Biochemist: The target is a PilZ domain-containing protein from Thiotrichaceae, possibly just one domain of it, and the binder is a nanobody.

Target sequence: MENEYPPRPPRKELLFYLNILDEKTHEPLGHLVNLSNEGMMIIITDKLSAFQKGQVKNVSLQLPDFDEFTKKFINLQVEIRWMKPDINPTLYRIGCYFVEINSDDLPIIKQVQDVLGF

Starting nanobody: QVQLVESGGGSVQAGGSLRLSCAASGKNFSILAAGWFRQAPGKEREGVAALNSISGTTYYADSVKGRFTVSLDNAKNTVYLQMNSLKPEDTALYYCAALAVRISPSGRKSLRWYWGQGTQVTVSA

In silico complex, binder last:
Amino acid sequence: MENEYPPRPPRKELLFYLNILDEKTHEPLGHLVNLSNEGMMIIITDKLSAFQKGQVKNVSLQLPDFDEFTKKFINLQVEIRWMKPDINPTLYRIGCYFVEINSDDLPIIKQVQDVLGF
Amino acid sequence: QVQLVESGGGSVQAGGSLRLSCAASGKNFSILAAGWFRQAPGKEREGVAALNSISGTTYYADSVKGRFTVSLDNAKNTVYLQMNSLKPEDTALYYCAALAVRISPSGRKSLRWYWGQGTQVTVSA
Repeated sequence: MENEYPPRPPRKELLFYLNILDEKTHEPLGHLVNLSNEGMMIIITDKLSAFQKGQVKNVSLQLPDFDEFTKKFINLQVEIRWMKPDINPTLYRIGCYFVEINSDDLPIIKQVQDVLGF
Repeated sequence: QVQLVESGGGSVQAGGSLRLSCAASGKNFSILAAGWFRQAPGKEREGVAALNSISGTTYYADSVKGRFTVSLDNAKNTVYLQMNSLKPEDTALYYCAALAVRISPSGRKSLRWYWGQGTQVTVSA
């Protein structure tokens, strides 16, 4: 039996979380909790109805306000792959793959992993 | 610059304990996160334990969970790693690392990892 899909790269846990916003309205959606070059996991407290498995969603990742980060936000297009309750029953975990990332923002995804990831 | 100096490494028998210390010094800095990494000969450097200095949240590699404890004394800018139930597989050069904010005289803020020189831990069977 051949494997039909390559393994996903391991995600790095963030040492502190970053805001995830709706790209158009900038309303808060949740917080980024781990990240790889190919995907991310978000934690949310409400607005579960804003997420549906298989949905392609445009979000903004708010970057830390430090000199090393030259932008305040980057925009990401993600596909919702799974949604699960957290061990804290008031929270949900949302697993996403990146569908589209601007090529100029790829180094920033790496930078977030390098600076904030463990 | 922020300088990190590790101490407390050494040789110990399997099942033993060691406590590593890492003192951070420098001007105009604050530690946001700190932790320990290790590298055995011929292997990649791996994260061992870290903590967020604001929330106190800790992170551990699966291989050390339940055996190692990371802590930070903010007043002394010192990071500790308590290592219990040591195994030969824990033999490595252990590096302290700190994610620190520095504010320049002009008010510019930078956020960088700073690394110690490493302290050797050897666990014999």

Where on the target is the site?

Structural biologist: It brings together E13 to F16, where a strand runs into a loop, the loop from D65 to E68, and the helical D114 to L116 with the terminal G117 and F118. Numbering is sequential along each chain, not by an antibody scheme. All structures and outcomes here are computed, not measured.

Biochemist: Each trial is built on the best design so far, the reference, and compared with it. What does A50L/Y59K/W113Y do, across CDR2 and CDR3?

Structural biologist: Predicted affinity is lower, and the variant cannot be placed reliably. In the starting nanobody, A50 and Y59 lie against target F118. Y59 and W113 both contact target L15 and hydrogen-bond to the target backbone, Y59 at L14 and W113 at D114 and V115. Lysine and tyrosine may fail to reproduce this, but no single substitution can be blamed.

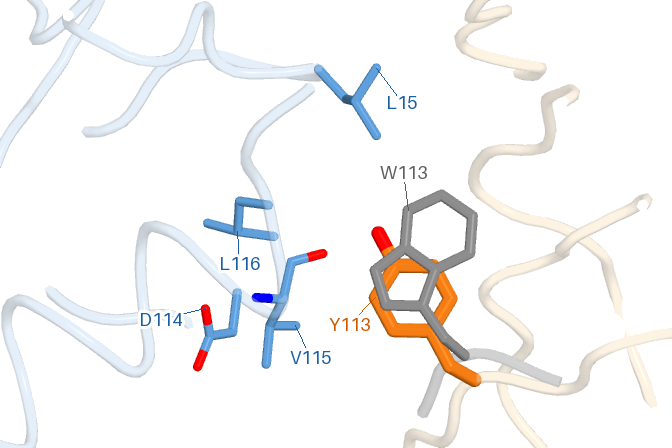
W113Y laid onto the earlier pose near target L15, D114, V115 and L116, with the old side chain gray, the new one orange and target residues blue. Each close-up shows one of several predicted models, with close polar atoms joined by dashes; a bond that most other predictions lack is treated as absent in the text.

Biochemist: And L99N, in CDR3?

Structural biologist: It lowers predicted affinity, with no dependable pose. The leucine rests against target V115, and a polar amide probably suits that greasy surface poorly.

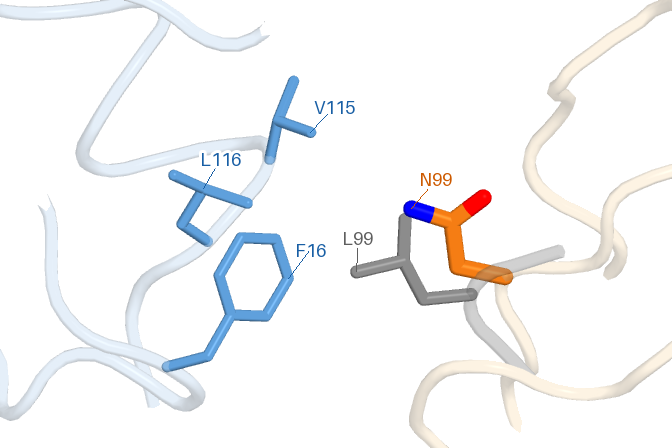
L99N overlaid on the earlier pose, with target F16, V115 and L116.

Biochemist: What about S110R, in the same loop?

Structural biologist: Predicted affinity drops, and the binding mode is uncertain. The serine only grazes target F66 and E68. Arginine might seem a good partner for the glutamate, but perhaps it is too bulky here.

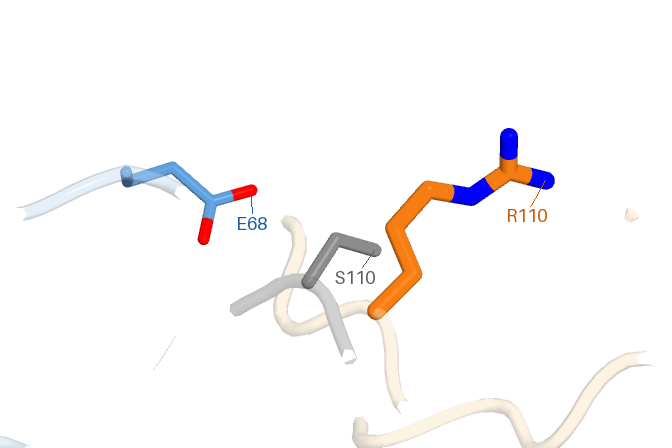
S110R superposed on the earlier pose beside target E68.

Biochemist: How does L32W fare, in CDR1?

Structural biologist: Predicted affinity is much higher, and this becomes the reference. Leucine contacts target F16, while tryptophan reaches both F16 and F66. Its broad ring plausibly joins the phenylalanines into an aromatic cluster. Binder N52 and I54 also settle against F16, although binder A33 loses its packing with target L15.

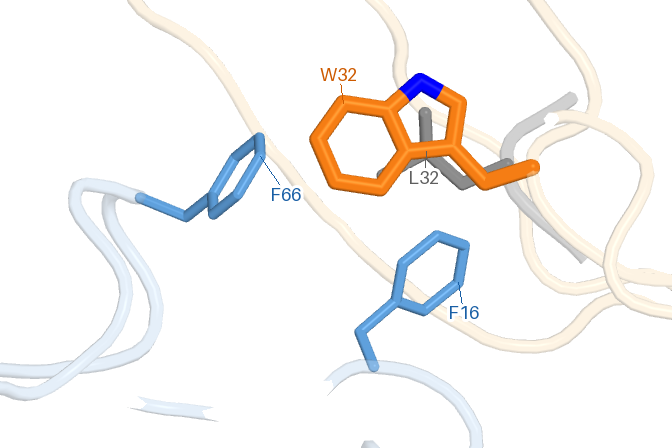
L32W with target F16 and F66.

Biochemist: Then L111K, in CDR3?

Structural biologist: That gives much lower predicted affinity and no trustworthy pose. The leucine nestles against target F66 and V115 while its backbone hydrogen-bonds to target E68. Burying a charge among those nonpolar side chains is probably costly.

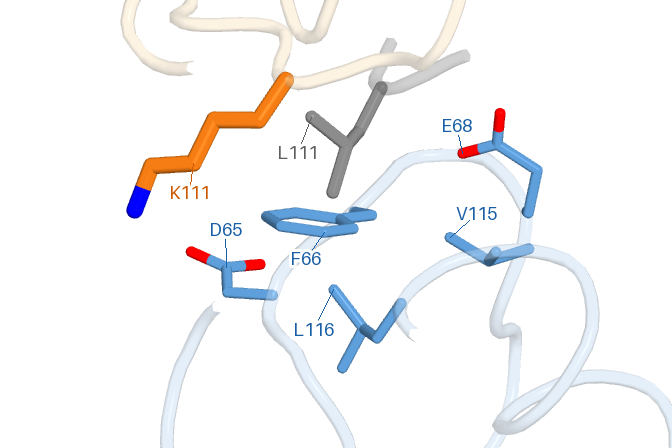
L111K among target D65, F66, E68, V115 and L116.

Biochemist: What comes of I103T, also in CDR3?

Structural biologist: Predicted affinity is essentially unchanged, so the reference stays. Neither residue makes lasting contact with the target, which may explain the tolerance.

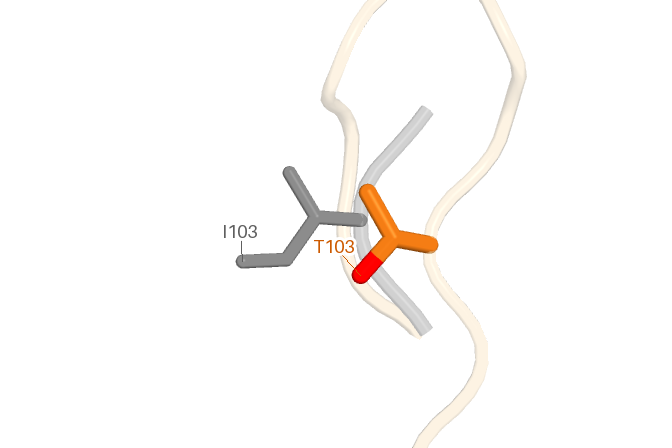
I103T, with no target residue near enough to draw.

Biochemist: And L111A?

Structural biologist: Here predicted affinity is lower. Alanine keeps the contact with target F66 and the backbone bond to E68 but no longer reaches V115, and binder V101 loses F66. Elsewhere, binder A33 regains target L15, S104 hydrogen-bonds to target D67, and R108 forms a salt bridge with target D65. These gains apparently cannot replace the lost nonpolar packing.

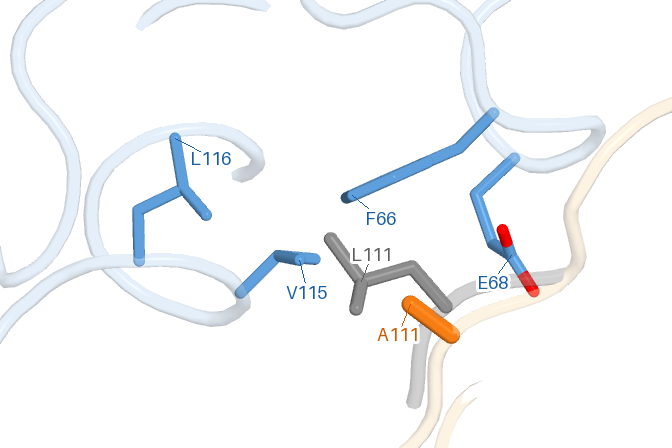
L111A with target F66, E68, V115 and L116.

Biochemist: What does A34M do, in CDR1?

Structural biologist: It raises predicted affinity and is carried forward with W32. Neither side chain has a persistent target contact, so the contacts do not explain the gain. Methionine might support the loop from within the nanobody.

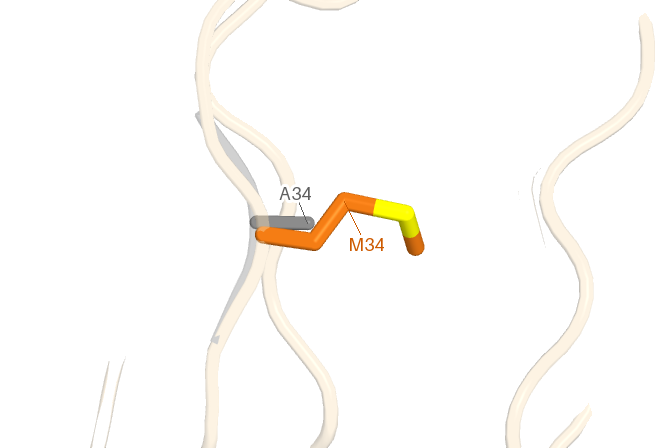
A34M, with no target residue within drawing range.

Biochemist: How about Y59H/I103T/L111I, in CDR2 and CDR3?

Structural biologist: Predicted affinity is higher, and all three join the reference. Histidine retains tyrosine's packing with target L15 and F118, but gives up the backbone bond to L14 and hydrogen-bonds to E13, which tyrosine simply rested against. Isoleucine preserves leucine's contacts with target F66, V115 and E68, and T103 stays clear of the target. I103T alone made little difference earlier, which points toward the other two without separating them.

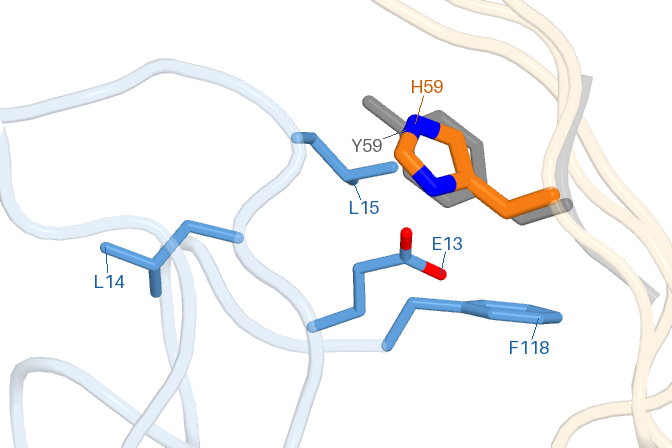
Y59H with target E13, L14, L15 and F118.

Biochemist: What happens with L99H?

Structural biologist: Predicted affinity falls sharply. In this reference, leucine only brushes target L15, F16, V115 and L116. Histidine hydrogen-bonds to the V115 backbone and presses against L116, but the nanobody shifts. Binder I54 loses target F16, I111 loses V115, and W113 loses its bond to the D114 backbone. The new bond seems to come at its neighbours' expense.

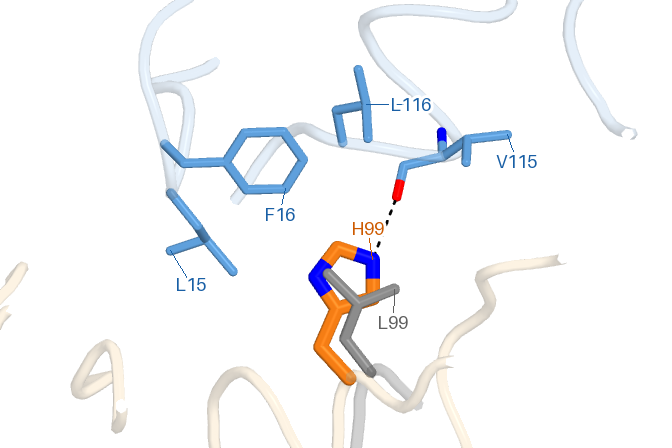
L99H with target L15, F16, V115 and L116.

Biochemist: And R108Q, in CDR3?

Structural biologist: The result is lower predicted affinity. Arginine lies along target D67 and forms a salt bridge with it, whereas neutral glutamine scarcely reaches it. The positive charge probably matters beside this acidic loop.

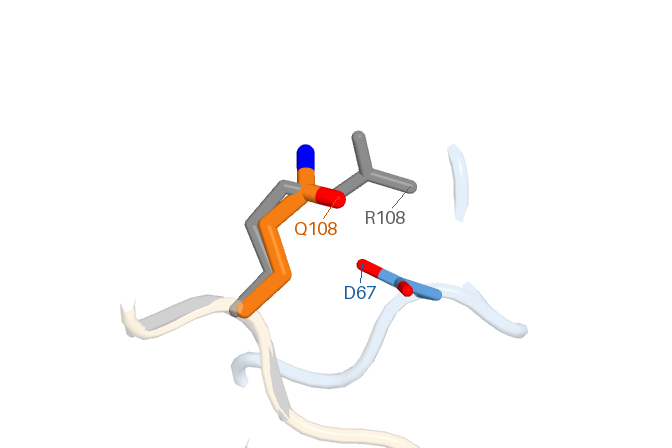
R108Q beside target D67.

Biochemist: What about A50N/L99M/V101Y, in CDR2 and CDR3?

Structural biologist: Predicted affinity is far lower, and no pose is credible. In the reference, A50 meets target F118, V101 meets target F66, and L99 skims the nonpolar patch around target V115. Added polarity at 50 or bulk at 101 could hurt, as could reshaping 99, but their effects cannot be separated.

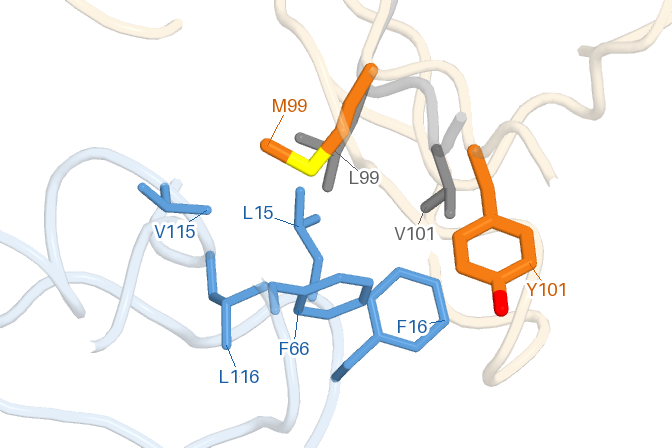
L99M and V101Y laid onto the earlier pose, with target L15, F16, F66, V115 and L116.

Biochemist: And W32V/L99V/I111R, in CDR1 and CDR3?

Structural biologist: Predicted affinity is much lower, and the nanobody adopts a different pose. V32 has no stable contact where tryptophan spanned target F16 and F66, while V99 now leans on F16. R111 leaves target F66, V115 and E68 to lie against target N19, hydrogen-bonding to target H31 and, through its backbone, Q62. Losing the ring and adding the charge are both plausible causes.

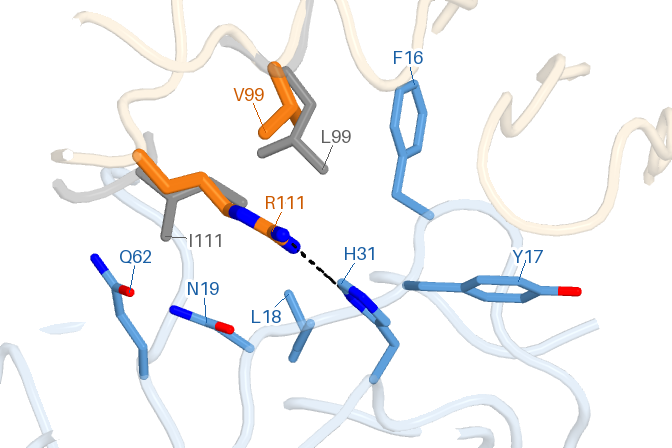
I111R and L99V, with the old binder laid onto the new pose near target F16, Y17, L18, N19, H31 and Q62.

Biochemist: How does A50M fare?

Structural biologist: Predicted affinity stays about level, and the reference keeps alanine. Methionine maintains the contact with target F118 and adds L15. There seems to be room for a flexible nonpolar chain, but little reward.

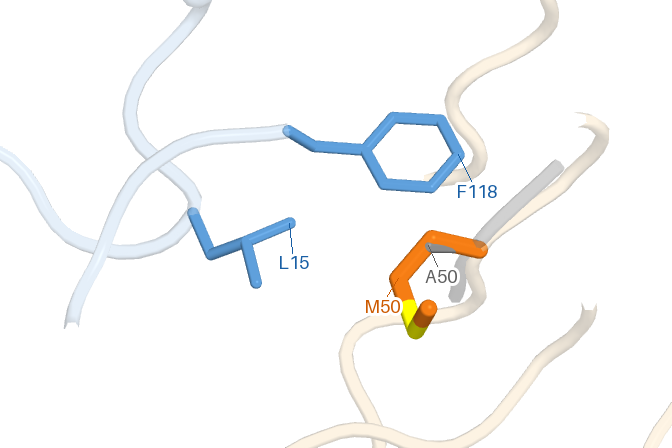
A50M with target L15 and F118.

Biochemist: What does A33N do, in CDR1?

Structural biologist: It brings a large drop in predicted affinity and leaves the pose unresolved. Alanine sits just at the edge of target L15, where a larger, polar side chain may be hard to accommodate.

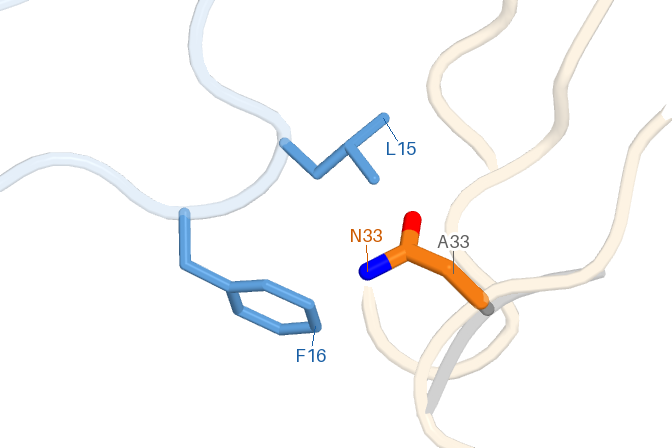
A33N overlaid on the earlier pose near target L15 and F16.

Biochemist: And K109I, in CDR3?

Structural biologist: Predicted affinity is far lower. Both residues lie against target F66 and make a backbone-to-backbone hydrogen bond with D67, so the contacts offer no explanation. Lysine's charge may complement the acidic loop, or branched isoleucine may strain the binder's backbone.

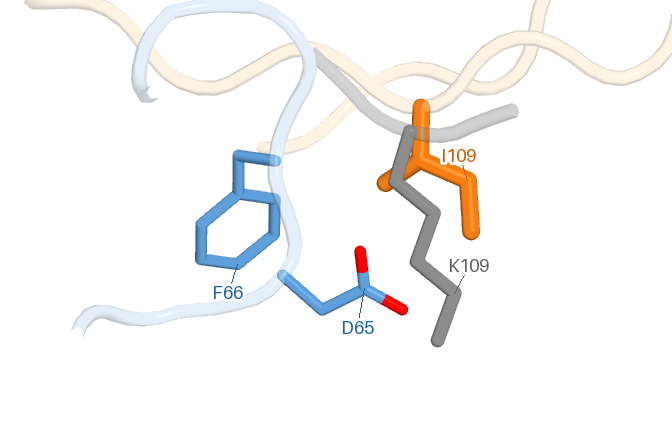
K109I with target D65 and F66.

Biochemist: What about L99Q?

Structural biologist: Predicted affinity is again much lower. Where leucine makes light nonpolar contacts, glutamine, like histidine, bonds to the target V115 backbone, and the pose moves. Binder I111 loses V115, and W113 loses its bonds to the D114 and V115 backbone. Leucine seems valuable for fitting without disturbing its neighbours.

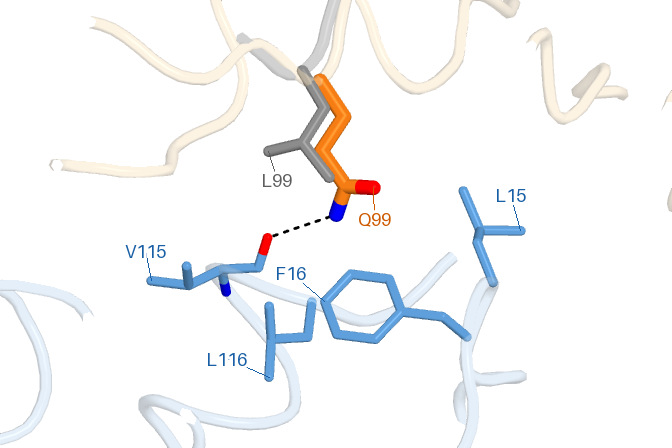
L99Q with target L15, F16, V115 and L116.

Biochemist: Which design is best overall?

Structural biologist: The one carrying L32W/A34M/Y59H/I103T/L111I. Its predicted affinity is much higher than the starting nanobody's, and its interface is modelled with confidence.

Final nanobody: QVQLVESGGGSVQAGGSLRLSCAASGKNFSIWAMGWFRQAPGKEREGVAALNSISGTTHYADSVKGRFTVSLDNAKNTVYLQMNSLKPEDTALYYCAALAVRTSPSGRKSIRWYWGQGTQVTVSA

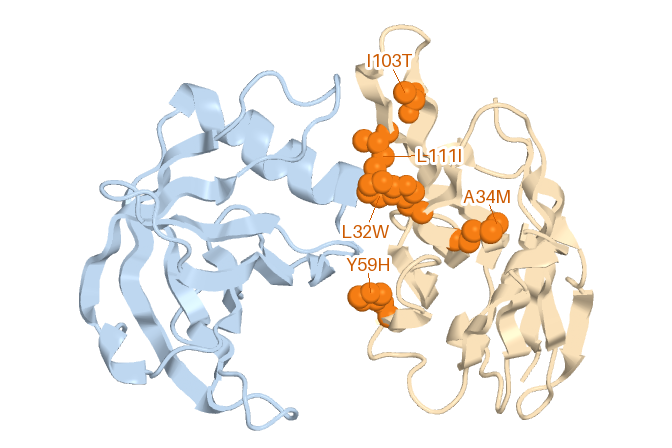
The whole final complex, with the target pale blue, the binder pale orange and side chains that differ from the start as orange spheres.

Biochemist: So what does this target want from a binder?

Structural biologist: The predictions favor nonpolar cover for its hydrophobic residues, with polar partners around them. That means a large aromatic at binder position 32 spanning target F16 and F66, and leucine or isoleucine at 111 against F66 and V115. Binder I54 and V101 add to that cover, while framework F37 and alanine or methionine at 50 meet target F118. A ring at 59, histidine in the best design, lies over target L15 and F118. Methionine is preferred to alanine at 34, despite making no steady contact.

Binder N52 and W113 supply hydrogen bonds to the target backbone, at L15 and at D114 and V115 respectively. Along the target's acidic loop, the predictions favor arginine at 108, lysine at 109 and serine at 110, which hydrogen-bonds to E68 in the final model. They disfavor charge or truncation at 111, arginine at 110, asparagine at 33, and polar replacements for leucine at 99, even those that make a new hydrogen bond.